# Side chain by side chain: a minibinder for the acetolactate synthase small subunit

The starting design is a 65-residue minibinder that lays a helix, a loop and a strand against the small subunit of acetolactate synthase from Bacteroidota. All structures and binding effects here are computed, and none comes from an experiment.

The target sequence: MKQEFTISLFSESHIGILSRITLILTRRQINIESITASESAVPGVQMLTMVVRTTPEMVEKVARQIEKLVDVLKVFVHTSTEIICQEVALYKVTTRGLMSGSMSADIVRKYHARILEVTSEYTVVEKSGTRTEIKELLTLLEPCGVLQFVSSGRIAVTRQVKELNTYLKEMDEARRNMQEAVELYS

The starting binder: HRVITINADTVEELRQQFEEVGREILADPSYSEEFIEFFFRNAEIILDQAEDLGRPKGFTRFIAN

A model of the two together, with the target as the first chain:
Amino acid sequence: MKQEFTISLFSESHIGILSRITLILTRRQINIESITASESAVPGVQMLTMVVRTTPEMVEKVARQIEKLVDVLKVFVHTSTEIICQEVALYKVTTRGLMSGSMSADIVRKYHARILEVTSEYTVVEKSGTRTEIKELLTLLEPCGVLQFVSSGRIAVTRQVKELNTYLKEMDEARRNMQEAVELYS
Amino acid sequence: HRVITINADTVEELRQQFEEVGREILADPSYSEEFIEFFFRNAEIILDQAEDLGRPKGFTRFIAN
């Protein structure tokens, strides 16, 4: 049965790494629903976060294949219950549409959205949340006249508490920069 | 064009900023009735949200023609 997985990986910053990763997924006909790339806490190491829908068996095969790439340092696979994740969305709506009734107060309050910018022609609303929450707000705003909608990719941290053993801090300072970035995610 | 930025750290400070800026907007005939309507309606929404949260959520820019 297909389900949602979050694949997080740490790699050295090389131009070709993204194309190699996406090729692994597209050859197996796995659609990438979201991809986010950012610098990690370790200089020269980037973090990629991908959202895919596939079987548990297939996601593990893909993760192992990605780990074999020369520049890939570590790959993690998580289900939605193992992570805390967010996206950020911007909704550009007509100001008159948004203000034409009492609904604007309920929408902002119920969805914890932020009014970022107001002009006579448009209002930009910002929302952080899950993809579902962002889509729900988009649906509620459609009657107001949505002029533009954009959203980020997924960012995520694990629900797991970092290991409490202090011995790692004491025994290997030289390896700490690289391992610290990877362990904070895991 | 005029840009009005509302940015406060507390609900009380936010209320005071909206009151002060609101008086300035009402006293200046160059602001359109449409802008005045949008400013005060959004001020109400933003203040209500800040009271629910116990703090302002962040800055808001108002851009007048």

Every target residue at this site is numbered 95 or higher, so lower numbers always belong to the binder. Along the binder's second helix, F38, N42 and I45 rest on a patch that includes the target's T95, M99, A105 and I115. Salt bridges flank them, E34 to R96 and D52 to R109. In the following loop, K57 and F59 meet the target around R114. The binder's second strand, T60 to I63, then pairs with a target strand through backbone hydrogen bonds to L116 and V118.

Each mutant is built on and compared with the best design so far, called the template.

## 1. E34W and I45M

If the binder carries E34W and I45M, does its binding get stronger? No, it is predicted to weaken instead. In the template, E34 pairs with the target's R96, and I45 nestles among S104, A105, V108 and I115. Tryptophan cannot form that salt bridge, and methionine is more flexible than isoleucine. Either could matter, but the mutant cannot be placed reliably on the target, so its contacts offer no explanation.

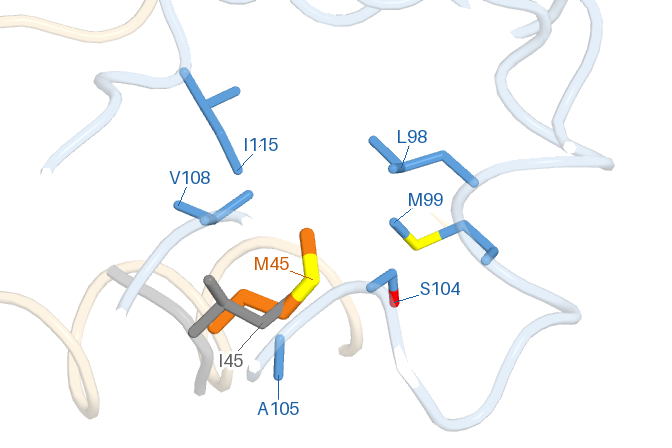
I45M near S104, A105, V108 and I115, with the old side chain in gray, the new one in orange and target residues in blue. Each close-up shows one of several predicted models, with close polar atoms joined by dashes; the text goes by what most predictions agree on, which may be fewer bonds.

## 2. F38I and F59P

If we make F38I and F59P, do we lose affinity? No, predicted affinity rises sharply, and both changes enter the template. I38 keeps the target's T95 and S120 but lets go of R96 and M99. P59 preserves the backbone hydrogen bond to R114 and leans on that residue instead of L116. Elsewhere, N42 reaches V118, D48 reaches R109 and K57 settles against H112, while E34 loses its salt bridge.

A smaller residue at 38 may seat the helix better, and proline may stiffen the loop, but the two effects cannot be separated.

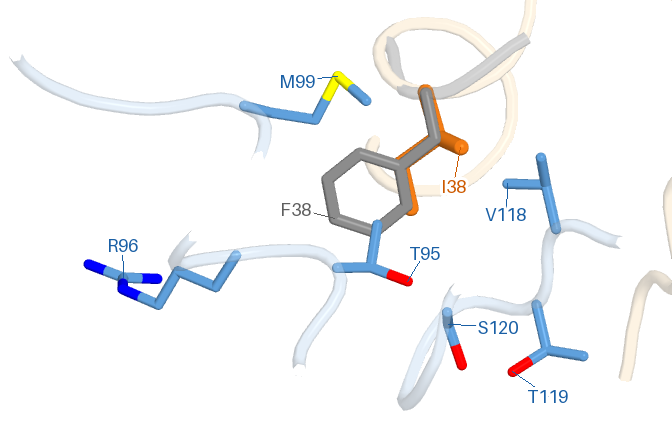
F38I beside the target's T95, R96, M99 and S120.

## 3. L53K

Is the L53K mutant worse at binding than the template? Yes, it is predicted to be far worse. L53 only grazes the target's H112, and lysine finds no lasting contact. The neighboring loop shifts, though: K57 loses its hold on H112 and A113, while P56 comes against H112 and R114. Leucine may help position that loop, and it stays.

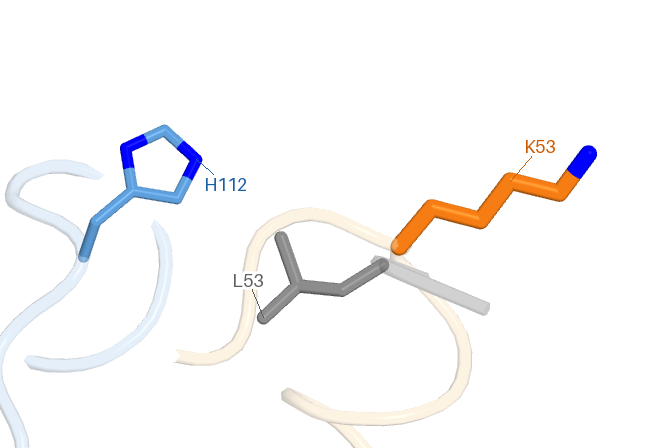
L53K beside the target's H112.

## 4. K57R

How does K57R change the binder's engagement with the target? It leaves predicted engagement about the same. Arginine keeps the positive charge, the hydrogen bond to the target's H112 backbone and the contact with R114. Packing against H112 and A113 goes, while the E34 salt bridge returns. These differences may be minor or may cancel, and the template is unchanged.

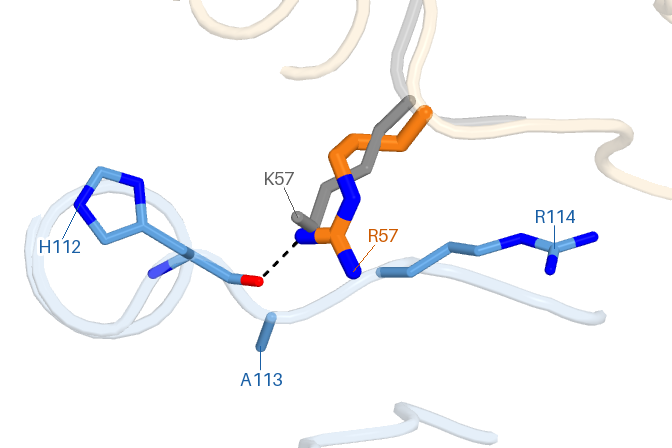
K57R with the target's H112, A113 and R114.

## 5. R61Y

What does R61Y do to affinity? It lowers the predicted affinity, so R61 stays. The backbone hydrogen bonds to the target's L116 and V118 survive, but tyrosine lies against L116, giving up arginine's packing and salt bridge with E117. D48 also loses touch with R109. The missing charge pair is a tempting explanation, though a bulky, neutral ring may simply suit this spot poorly.

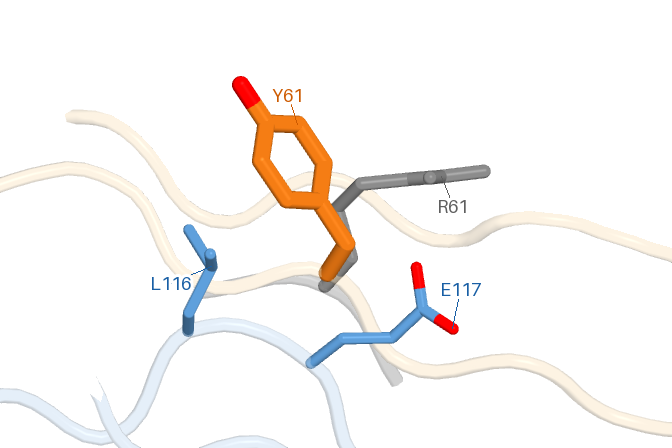
R61Y across from the target's L116 and E117.

## 6. K57P

If the binder carries K57P, does it bind more strongly? Yes, predicted binding strengthens, and P57 joins the template. Lysine's hydrogen bond to the target's H112 and its packing along H112, A113 and R114 give way to a backbone hydrogen bond to R114. Proline restricts backbone motion, so it may hold the loop in a shape ready for binding, which could outweigh the lost contacts.

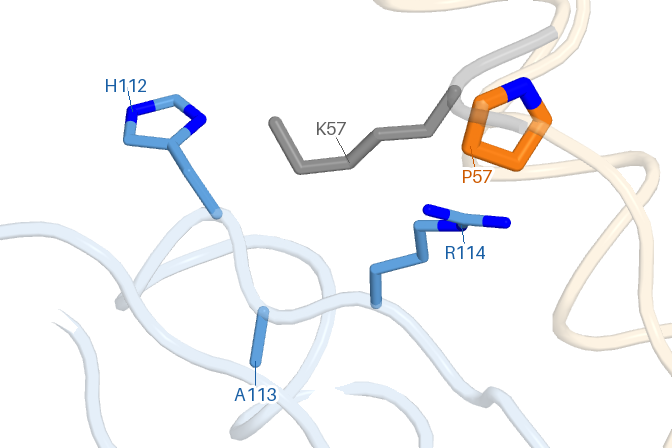
K57P with the target's H112, A113 and R114.

## 7. I38M and G58W

If we make I38M and G58W, do we lose affinity? Yes, predicted affinity falls steeply, and neither change is kept. M38 adds the target's M99, V118 and T119 to the contacts isoleucine makes, and W58 lies against R114, which glycine hardly reaches. However, P59 loses its backbone hydrogen bond to R114.

Glycine allows backbone angles that other residues resist, so tryptophan may distort the loop. Methionine could also unseat the helix, and this pair cannot tell us which is responsible.

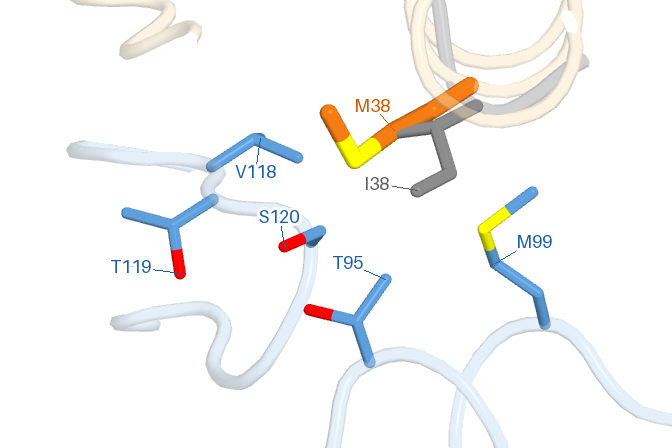
I38M among the target's T95, M99, V118, T119 and S120.

## 8. I46R

Is the I46R mutant a poorer binder than the template? Yes, it is predicted to be much poorer, and I46 stays. Both side chains only brush the target's I115, so direct contacts explain little. P59 again loses its hydrogen bond to R114, hinting that isoleucine supports the binder's own shape in a way a long, charged residue cannot.

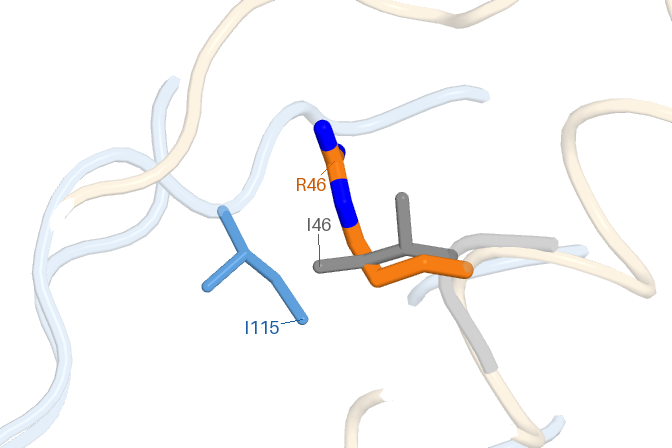
I46R near the target's I115.

## 9. N42F

How does N42F affect engagement with the target? It strengthens the modelled engagement, and this mutant becomes the template. The small, polar asparagine touches the target's M99 and V118. Phenylalanine keeps both and extends to T95, L98, I115 and T123, apparently filling a largely hydrophobic pocket between the target's helix and strands. The binder's helix gains contacts elsewhere too, with E37 against M99, and Q49 and D52 against R109.

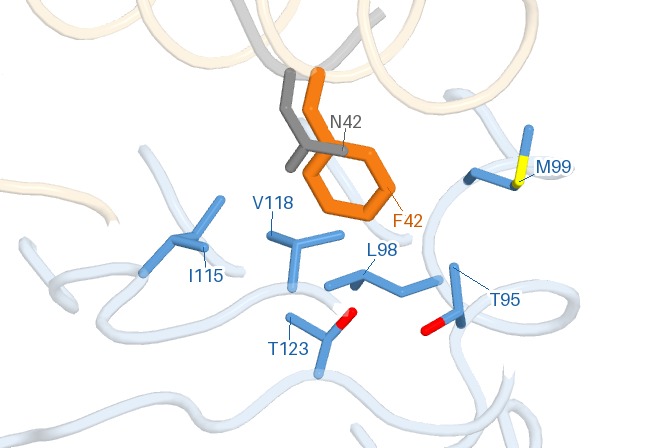
N42F among the target's T95, L98, M99, I115, V118 and T123.

## 10. E34Q and T60L

What do E34Q and T60L do to affinity? Nothing meaningful: predicted affinity holds steady, and the template stands. Neutral Q34 loses the salt bridge to the target's R96. L60 gives up threonine's hydrogen bond to the I115 backbone but rests against both I115 and L116. Extra hydrophobic contact may offset the polar losses, although neither change is tested alone.

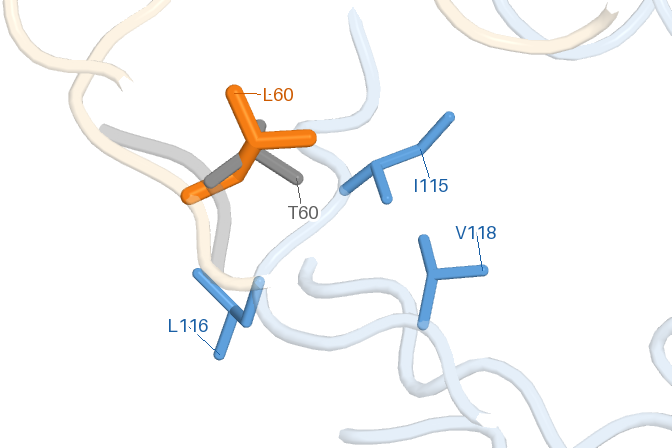
T60L beside the target's I115, L116 and V118.

## 11. T60Y

If the binder carries T60Y, does binding get stronger? No, it is expected to weaken, so T60 remains. Tyrosine still touches the target's I115 but loses the hydrogen bond to its backbone, and D52 no longer packs against R109. Unlike leucine, the ring picks up no contact with L116, so it may have nothing to offer in exchange.

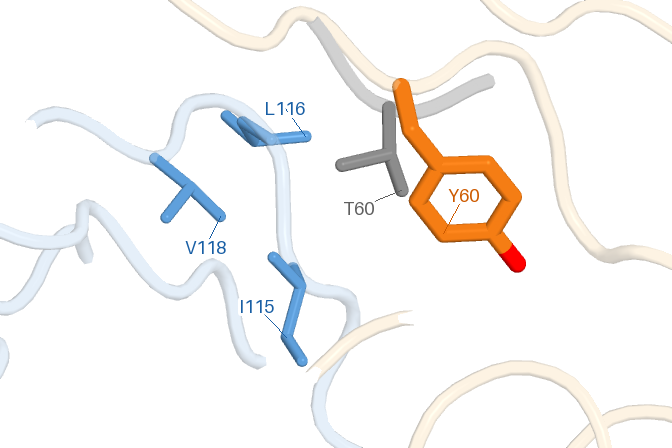
T60Y beside the target's I115, L116 and V118.

## 12. E34Y

If we make E34Y, do we lose affinity? No, predicted affinity is kept, with no gain to carry forward. Tyrosine trades the salt bridge with the target's R96 for packing against R96 and S120. An aromatic ring can lie comfortably along an arginine, so either the trade is even or the salt bridge contributes little.

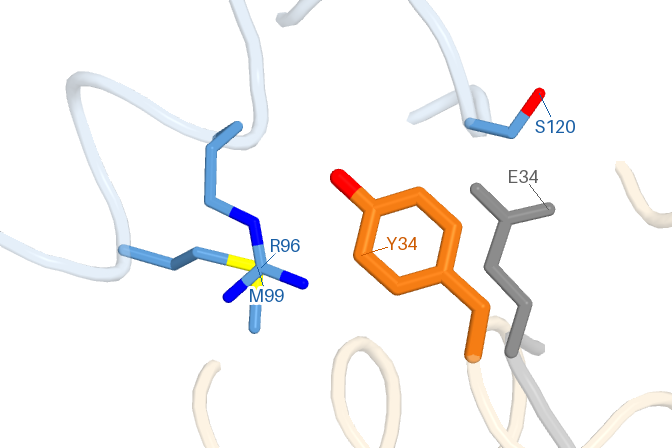
E34Y near the target's R96, M99 and S120.

## 13. E37W

Is the E37W mutant worse at binding than the template? No, the two are predicted to be equivalent, and E37 stays. Glutamate pairs with the target's R96 and touches M99, whereas tryptophan keeps only M99. Tolerance of so different a side chain suggests a roomy position at the rim of the interface.

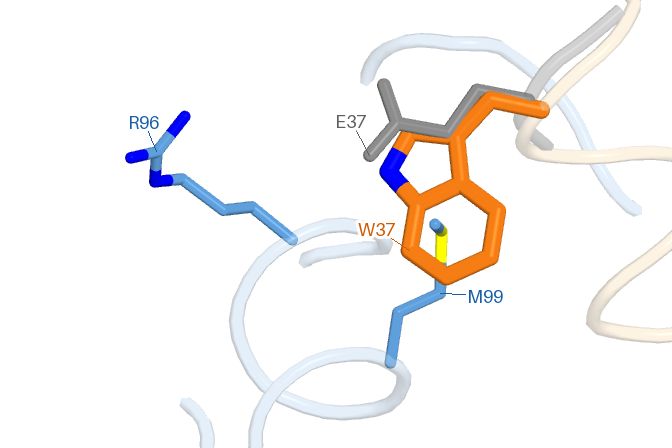
E37W beside the target's R96 and M99.

## 14. F42Y

How does F42Y change engagement with the target? Computed engagement is essentially unchanged, so the template keeps F42. Tyrosine preserves all of the ring's packing and adds hydrogen bonds to the target's T123 and the backbone of T95. The binder's L53 also settles against H112. Burying a hydroxyl means stripping water from it, and the new bonds may only repay that cost.

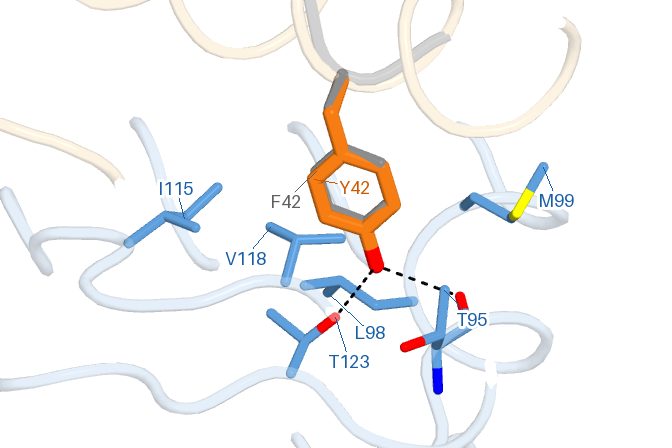
F42Y among the target's T95, L98, M99, I115, V118 and T123.

## 15. I46W

What does I46W do to affinity? It lowers predicted affinity greatly, and the change is dropped. Tryptophan makes fuller contact with the target's I115 than isoleucine does, but E37 loses its salt bridge to R96 and R61 its packing on E117. Losses on both helix and strand suggest that a large residue here, whether arginine or tryptophan, disturbs how the binder sits.

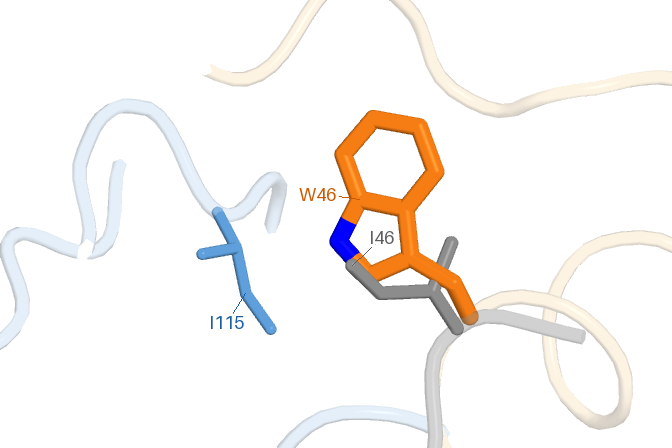
I46W near the target's I115.

## 16. F42Y and D52E

If the binder carries F42Y and D52E, does it bind more tightly? No, predicted binding stays about the same, and neither change is adopted. Y42 again adds hydrogen bonds to the target's T95 and T123. E52 keeps aspartate's packing and salt bridge with R109, whose flexible side chain can probably accommodate either length of acid.

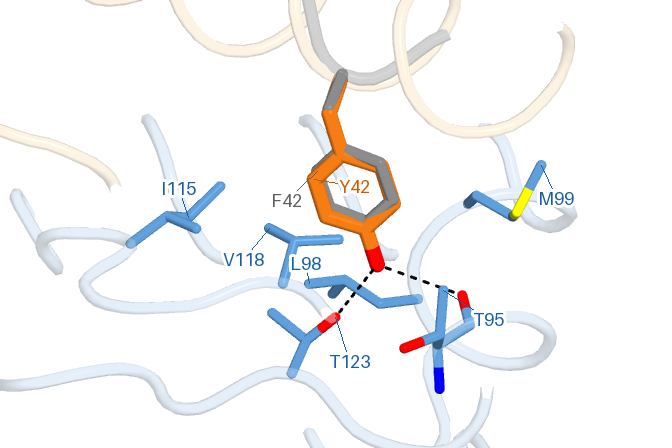
F42Y, made here alongside D52E, with the target's T95, M99, V118 and T123.

## 17. E37R

If we make E37R, does affinity drop? No, it holds in the prediction, and the template stays as it is. Reversing the charge removes the salt bridge to the target's R96 and leaves only a glancing contact with M99. Together with E37W, this suggests that position 37 contributes little.

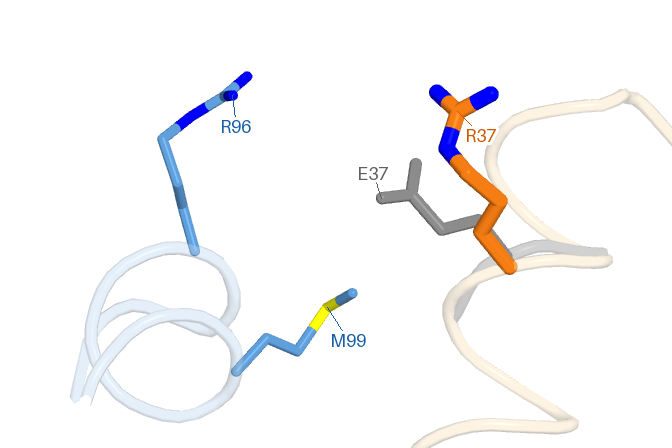
E37R beside the target's R96 and M99.

## 18. R61K

Is the R61K mutant worse at binding than the template? No, it is predicted to be equivalent, and R61 is retained. Lysine keeps the backbone hydrogen bonds to the target's L116 and V118 but neither the packing nor the salt bridge with E117. Losing that bridge is therefore unlikely to explain R61Y alone. Flexibility or general positive charge may matter more.

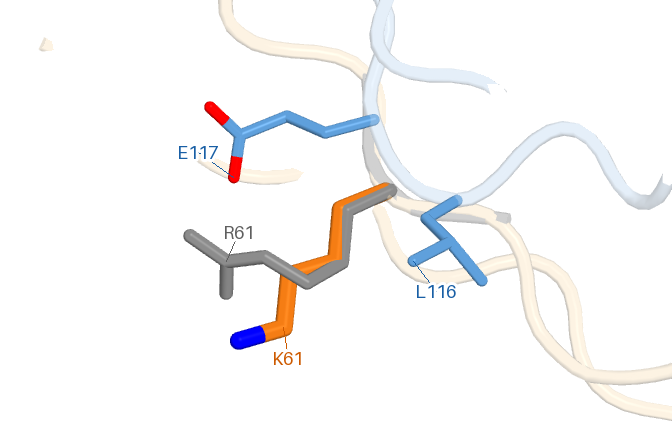
R61K across from the target's L116 and E117.

## What this target wants

The best design of the series is mutant 9, which carries F38I, N42F, K57P and F59P. It is predicted to bind far better than the starting design, and its interface is modelled with confidence.

Its sequence: HRVITINADTVEELRQQFEEVGREILADPSYSEEFIEIFFRFAEIILDQAEDLGRPPGPTRFIAN

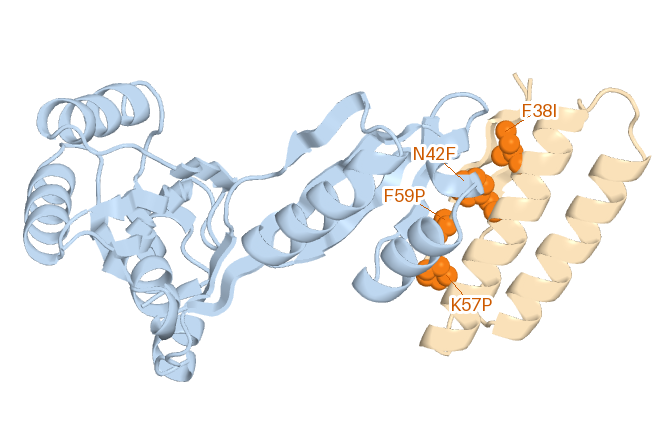
The whole final complex, with the target in pale blue, the binder in pale orange and the side chains that differ from the start as orange spheres.

On the binder's helix, the predictions favor an aromatic ring at 42, either phenylalanine or tyrosine, in the pocket lined by the target's L98, M99, I115 and V118. They favor isoleucine at 38, though that position changes only in pairs. The best design also sets I45 against A105, hydrogen bonds R41 and Q49 to the backbones of M99 and A113, and offers R109 an acid at 52.

In the loop, they favor proline at 57 and, in company with I38, at 59, with glycine left between them. The strand pairs through the backbones of 61 and 63 with the target's L116 and V118, while F62 rests on V118. Threonine suits 60, with leucine tolerated alongside E34Q, and a flexible, basic residue suits 61. The salt bridges from 34 and 37 to R96 each appear dispensable.

The predictions disfavor arginine or tryptophan at 46, lysine at 53, tyrosine at 60 or 61, and the pairs E34W with I45M and I38M with G58W. Aliphatic side chains look worth keeping at 46 and 53: they scarcely meet the target, but may hold in place the residues that do.